Binder replacements against an archaeal Ig-like domain

The target is a bacterial Ig-like domain-containing protein from Lokiarchaeum sp.

Target sequence: MKDIVNPAIIIYLPLEDGIFGNTPPGFNISITEVNLDSTWYTIQGNVTQYPLTGTIGTIDQDAWNAALEGQITIIFYAQDRAGNIGTETVIVIKRIPSQPSIPGYNMYLLYGIVFIGLIITLQKKHKS

Starting binder: DSKEEDKQYVKAYKKQKKAMKEKIKESKKNPKKYPDGKKFIKETKEQINKDEKEIEEFYGVSF

Predicted starting complex, target first:
Amino acid sequence: MKDIVNPAIIIYLPLEDGIFGNTPPGFNISITEVNLDSTWYTIQGNVTQYPLTGTIGTIDQDAWNAALEGQITIIFYAQDRAGNIGTETVIVIKRIPSQPSIPGYNMYLLYGIVFIGLIITLQKKHKS
Amino acid sequence: DSKEEDKQYVKAYKKQKKAMKEKIKESKKNPKKYPDGKKFIKETKEQINKDEKEIEEFYGVSF
């Protein structure tokens, strides 16, 4: 098998510099190899290998949750039975915006704590 | 400024959504390039819907 070419990978999704929050990127790739053995991906330079069960799927939620905000490097790997490895890389962006507004129940608890602090401060000012 | 940064991310998301829709159109025109065009279209539309809802919530915008 002297002239085996590395598996070829094309990434259709995610898009380069795609913007994501808590929802992991979906992926769609194509792999060209007649003697394909295994396929996987890595995320953010971690050594953990995530097996691909198909060429269309979603990045593992736990892996995505653990990823730090910023540029996230996703590398797709395909290995043929001769041991040749093809790779292709996409970089996406994970961003969770800072909160000035938190709708719902927790905001009332936060306002309550701030309000109590203000009352204590005002009472100290008037007593002293 | 985080407000200016937020606007930049919303603008980038709109560009991303447009590009994803163009990939759907491309998959219909070039089915041989996409190994499972039906699944690709379904998953891409679902991704757009999930991302859009999350971006709307995060940034206080509506699409």

All structures and effects on binding here are computational predictions, not measurements.

1. Q: Is replacing the binder's Q with S at position 16 predicted to harm or help the complex? A: Harm it, severely. In the parent, the best design so far, Q16 in helix 1 packs against target G18 and I19 and hydrogen-bonds to the I19 backbone. The variant has no reliable pose. Serine is probably too short to reach that backbone.

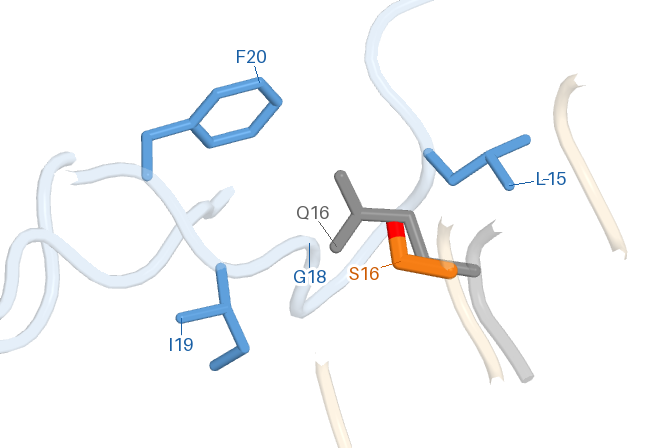
Q to S at binder position 16 beside target G18 and I19, with the old side chain gray, the new one orange and target residues blue. In every panel, a dashed line is a polar contact in that particular model; a bond that most other predictions lack is treated as absent in the text.

2. Q: Are Q to L at position 47 and Y to M at position 59 together predicted to enhance affinity, reduce it or leave it alone? A: Reduce it sharply. In helix 2, Q47 hydrogen-bonds to the backbone of target P24 and G26, while Y59 hydrogen-bonds to target R95 and rests on P97. Both replacements remove polar groups, and no dependable pose emerges. Their separate shares are unclear.

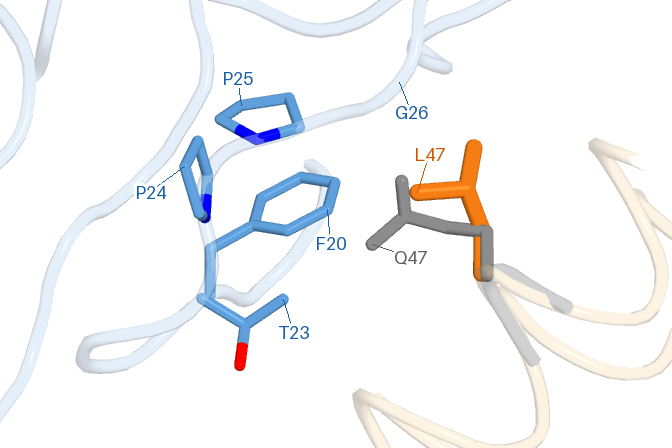
Q to L at position 47, laid onto the parent's pose near target P24, P25 and G26.

3. Q: How does Q to Y at position 47 with Y to R at position 59 compare with the parent in predicted affinity? A: It falls short. Y47 trades glutamine's backbone hydrogen bonds for packing on target F20 and G26. R59 holds no steady contact, perhaps because target R95 shares its charge. Binder Y13 gains contacts, but M20, D51 and F58 lose some.

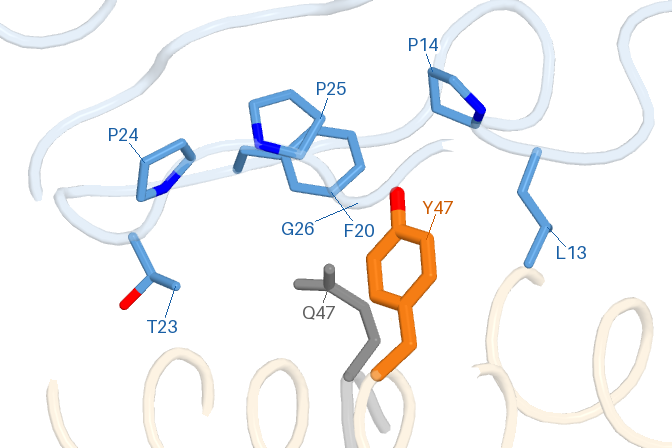
Q to Y at position 47 near target F20, P24 and G26.

4. Q: In what direction, if any, do E to V at position 5 and F to R at position 58 move predicted binding? A: Steeply downward. E5 in helix 1 forms a salt bridge with target R95, and F58 in helix 2 packs on target I96 and P97. The variant cannot be placed with confidence. Removing an acid and adding a base near R95 could both contribute.

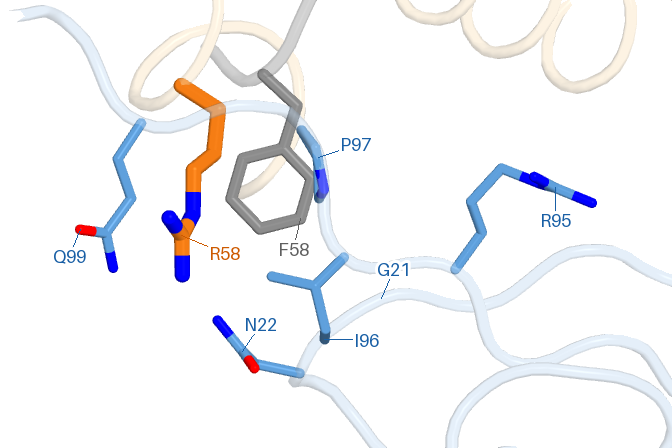
F to R at position 58 near target R95, I96 and P97.

5. Q: With E to W at position 5, is binding expected to suffer? A: Yes, badly. No trustworthy pose is found. Tryptophan can stack against arginine, but it cannot reproduce the salt bridge from E5 to target R95. This single replacement suggests that the position needs negative charge, though bulk may also matter.

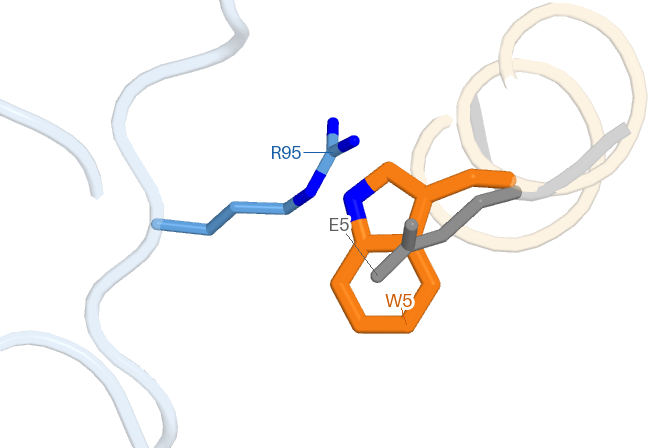
E to W at position 5, laid onto the parent's pose beside target R95.

6. Q: True or false: Y to M at position 59 alone weakens predicted binding. A: True. M59 still touches target P97 but lacks the hydroxyl that bonds to R95, a likely cost. Binder E5 also stops packing on R95, although D6 gains a hydrogen bond to target S98. The drop is milder than in variant 2, implying that leucine at position 47 adds to the damage there.

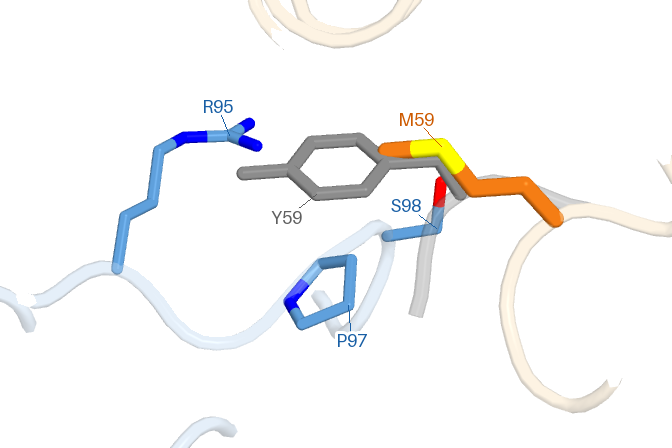
Y to M at position 59 near target R95 and P97.

7. Q: Is Y to H at position 9 predicted to be harmful or helpful? A: Harmful. Y9 in helix 1 lies against target I19, I93 and R95. Histidine keeps I19 and R95 but loses I93. The smaller, more polar ring seems a poorer cover for this greasy patch.

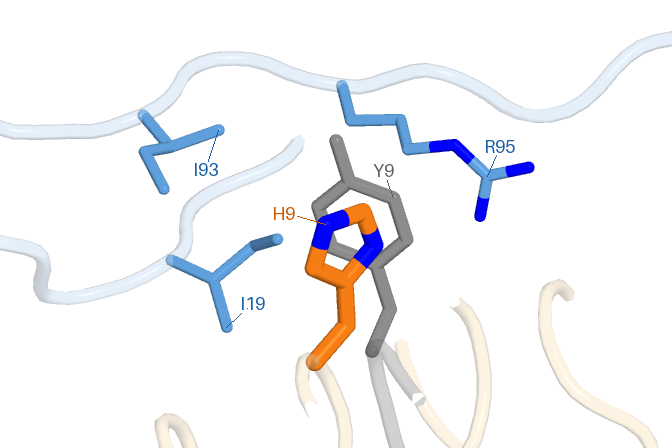
Y to H at position 9 among target I19, I93 and R95.

8. Q: Categorise the predicted effect of D to K at position 51: affinity-enhancing, affinity-reducing or neutral. A: Strongly affinity-reducing. D51 in helix 2 packs on target F20, and the lysine variant has no credible pose. A longer, oppositely charged side chain may fit badly here, but that contact alone does not explain so large a loss.

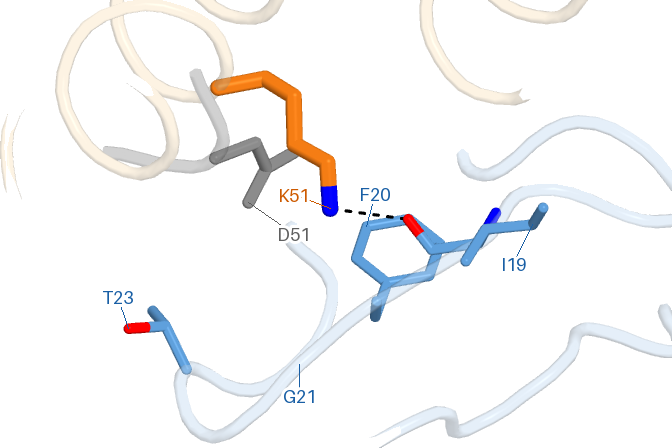
D to K at position 51 beside target F20.

9. Q: How does E to H at position 43 compare with the parent in predicted affinity? A: It outperforms it and becomes the new parent. E43 in helix 2 only packs on target I56. H43 keeps that contact and also packs against and hydrogen-bonds to target N28, while binder F40 moves from target L13 to Y12. A ring with polar nitrogens plausibly suits this mixed strand surface better than a carboxylate does.

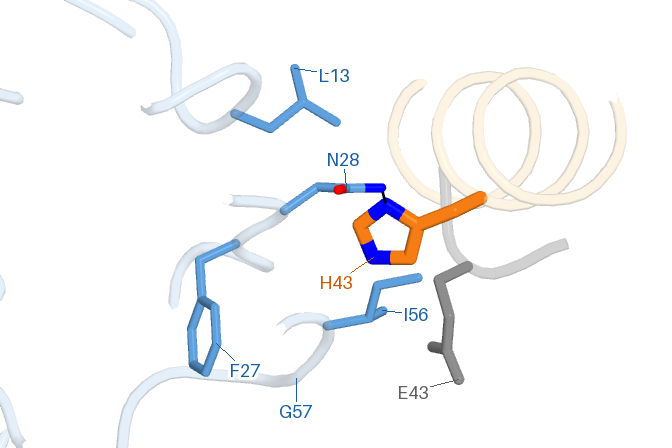
E to H at position 43 near target N28 and I56.

10. Q: Which way, if at all, does D to N at position 6 move predicted binding? A: It stays about level, and the parent is kept. The helix 1 salt bridge from D6 to target R95 becomes a hydrogen bond from N6. Binder D1 meanwhile forms its own salt bridge with R95, which may compensate for the missing charge.

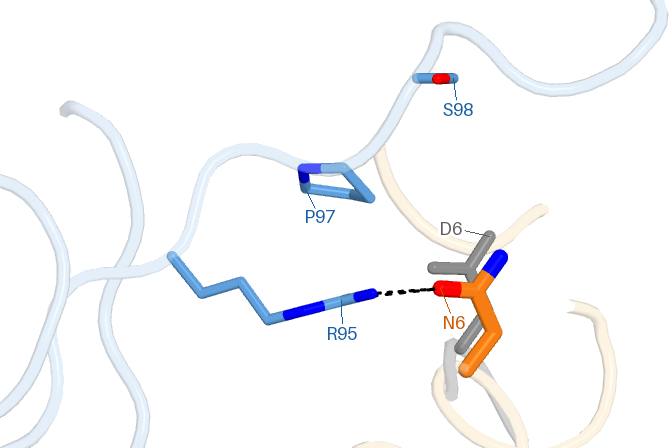
D to N at position 6 near target R95, P97 and S98.

11. Q: With K to A at position 53 and F to N at position 58, is binding expected to suffer? A: No, it is predicted to improve, and both replacements join the parent. Position 53 in helix 2 has no lasting target contact before or after. F58 touches target G21, N22, I96 and P97, whereas N58 touches only P97. The contacts do not explain the gain, and neither replacement can be credited alone.

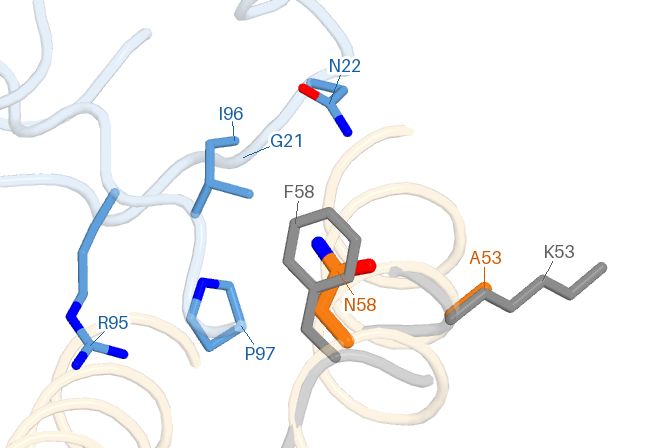
F to N at position 58 and K to A at position 53, with target G21, N22, I96 and P97.

12. Q: True or false: K to V at position 23 weakens predicted binding. A: True. K23 in helix 1 packs on target L15, presumably through its long hydrocarbon stem. Valine is hydrophobic but apparently lacks the reach, and makes no steady contact. Binder H43 also leaves target N28 and bonds to the G57 backbone.

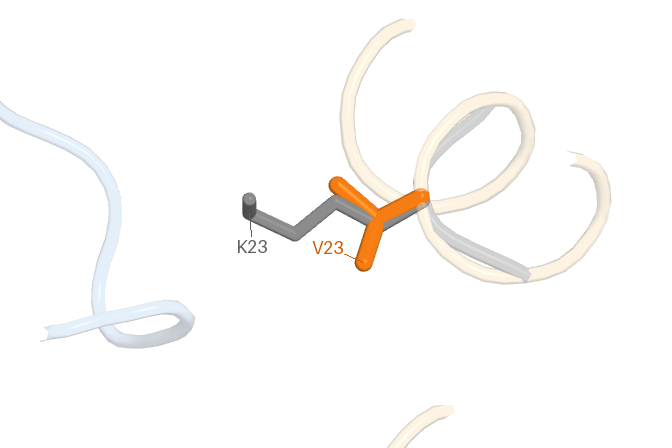
K to V at position 23, with the parent laid onto the variant's pose and no target residue near enough to draw.

13. Q: Is Y to F at position 34 predicted to harm or help the complex? A: Neither; it is roughly neutral, and the parent stays. In the loop between the binder's helices, either ring packs on target Y12. The hydroxyl therefore appears dispensable.

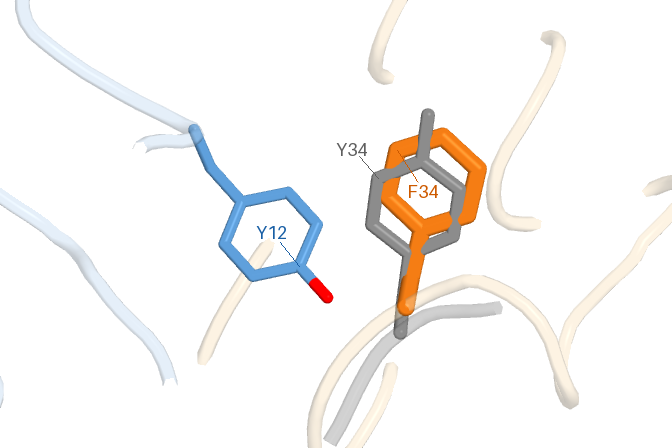
Y to F at position 34 beside target Y12, with the parent laid onto the variant's pose.

14. Q: Is F to E at position 40 predicted to enhance affinity, reduce it or leave it alone? A: Reduce it. F40 in helix 2 packs on target Y12, whereas E40 lies against target N28. The binder's loop also loses the K33 backbone hydrogen bond and P35 packing to Y12. The phenyl ring probably supports this whole cluster in a way a charged side chain cannot.

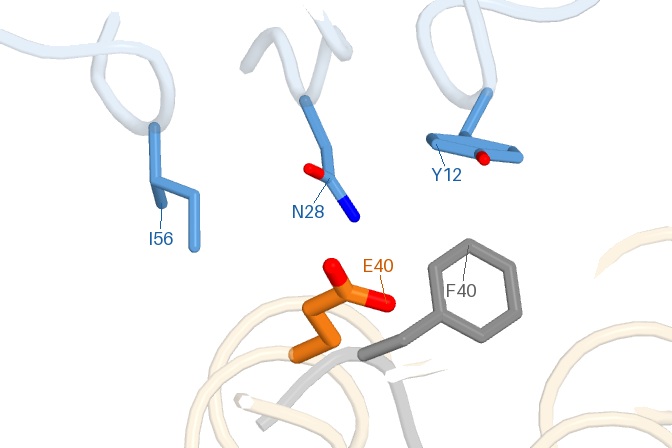
F to E at position 40 near target Y12 and N28.

15. Q: How does S to E at position 2 with E to R at position 5 compare with the parent in predicted affinity? A: It falls far short. In helix 1, S2 only grazes target R95, and E2 forms a salt bridge with it. R5 pairs with target E69 but brings positive charge close to R95, and the pose shifts. Repulsion is a plausible cause, consistent with the other losses of E5, though the replacements are not separated.

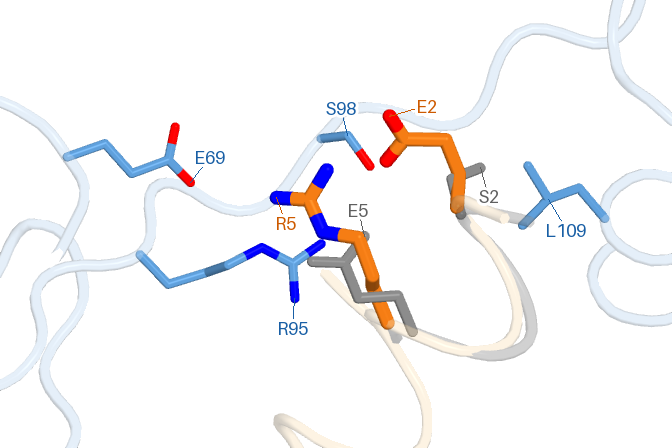
E to R at position 5 and S to E at position 2 near target E69 and R95, with the parent laid onto the variant's pose.

16. Q: In what direction, if any, do T to W at position 44 and I to M at position 55 move predicted binding? A: Far downward. In helix 2, T44 packs on target L13, and W44 reaches Y12 as well. I55 packs on target I19, which M55 scarcely meets. Binder P35 and K50 lose packing, and E54 loses its hydrogen bond to the target G21 backbone. Crowding by tryptophan, poorer packing by methionine, or both could unseat the helix.

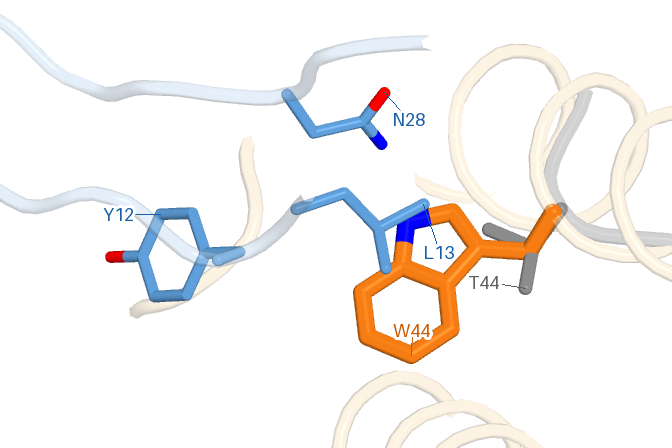
T to W at position 44 near target Y12 and L13, with the parent laid onto the variant's pose.

17. Q: With Q to R at position 16 and N to E at position 58, is binding expected to suffer? A: Yes, heavily. Q16 bonds to the target I19 backbone and N58 rests on target P97, but the variant has no convincing pose. Together with variant 1, this suggests that glutamine fits position 16 closely, although E58 may share the blame.

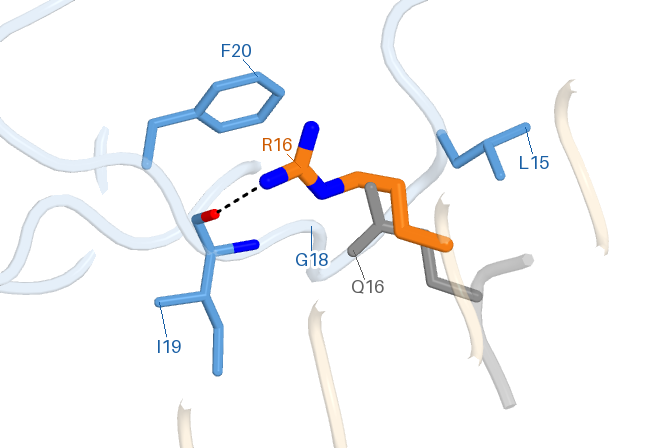
Q to R at position 16 near target G18 and I19.

18. Q: True or false: Q to F at position 47 weakens predicted binding. A: False; it barely shifts, and the parent is retained. In this parent Q47 packs on target L13 without its earlier backbone hydrogen bonds. F47 covers L13, G26 and F27, but binder H43 loses its contacts with target N28. The gain and loss may cancel.

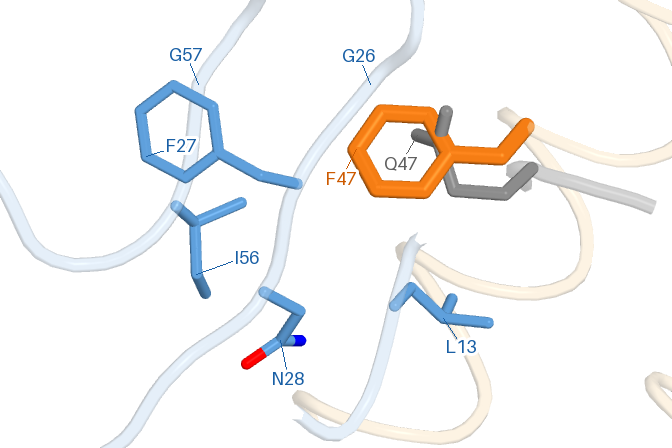
Q to F at position 47 near target L13, G26 and F27.

19. Q: Are K to M at position 23 and Y to E at position 59 together predicted to be harmful or helpful? A: Very harmful. M23 packs on target Y12 and L13 in place of L15. E59 hardly touches target P97 and, despite its charge, does not take over tyrosine's bond to R95. Binder Y9 also loses target I93. Both positions fare poorly in earlier single replacements, so either could contribute.

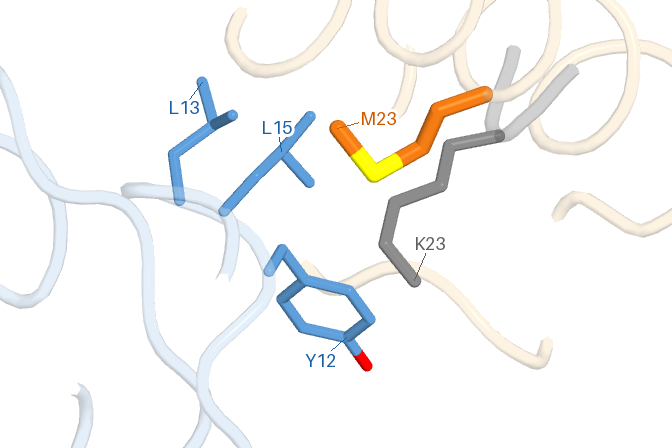
K to M at position 23 near target Y12, L13 and L15.

The best design overall is variant 11, which carries E to H at position 43, K to A at position 53 and F to N at position 58. It is predicted to bind far better than the starting design, with a confidently modelled interface.

Final binder: DSKEEDKQYVKAYKKQKKAMKEKIKESKKNPKKYPDGKKFIKHTKEQINKDEAEIEENYGVSF

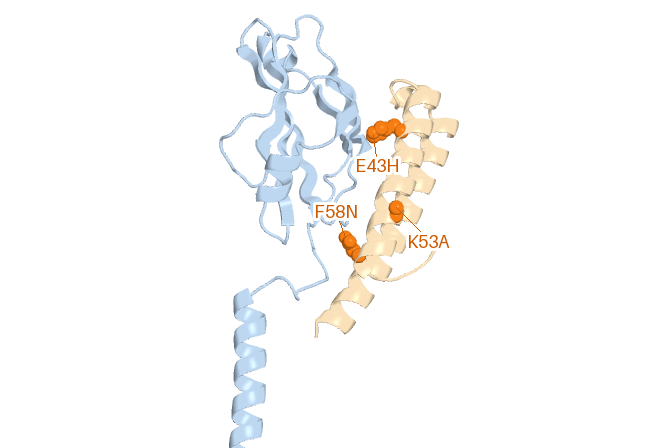
The whole final complex, with the target pale blue, the binder pale orange and the side chains that differ from the start as orange spheres.

What does this target want from a binder? Around target R95 and P97, the predictions favor an acid at binder position 5 and tyrosine at 59, while position 6 accepts aspartate or asparagine. Around target I19, they favor a large aromatic ring at 9 and glutamine at 16 to reach the backbone. Along the target's strands, they favor phenylalanine at 40 and either phenylalanine or tyrosine at 34 against Y12, with histidine at 43 beside N28 and I56. Position 47 accepts glutamine or phenylalanine in the final design.

The predictions also favor keeping the long K23 against target L15 and D51 in helix 2. A53 and N58 are supported only as a pair, as is keeping T44 and I55. E54 hydrogen-bonds to the backbone of target G21 to T23, but no variant tests it. The changes to avoid are those that shorten the side chains at 9, 16 or 23, put an acid at 40 or lysine at 51, or take away E5 or Y59. Added positive charge near target R95 also looks unfavorable, though it appears only in paired replacements.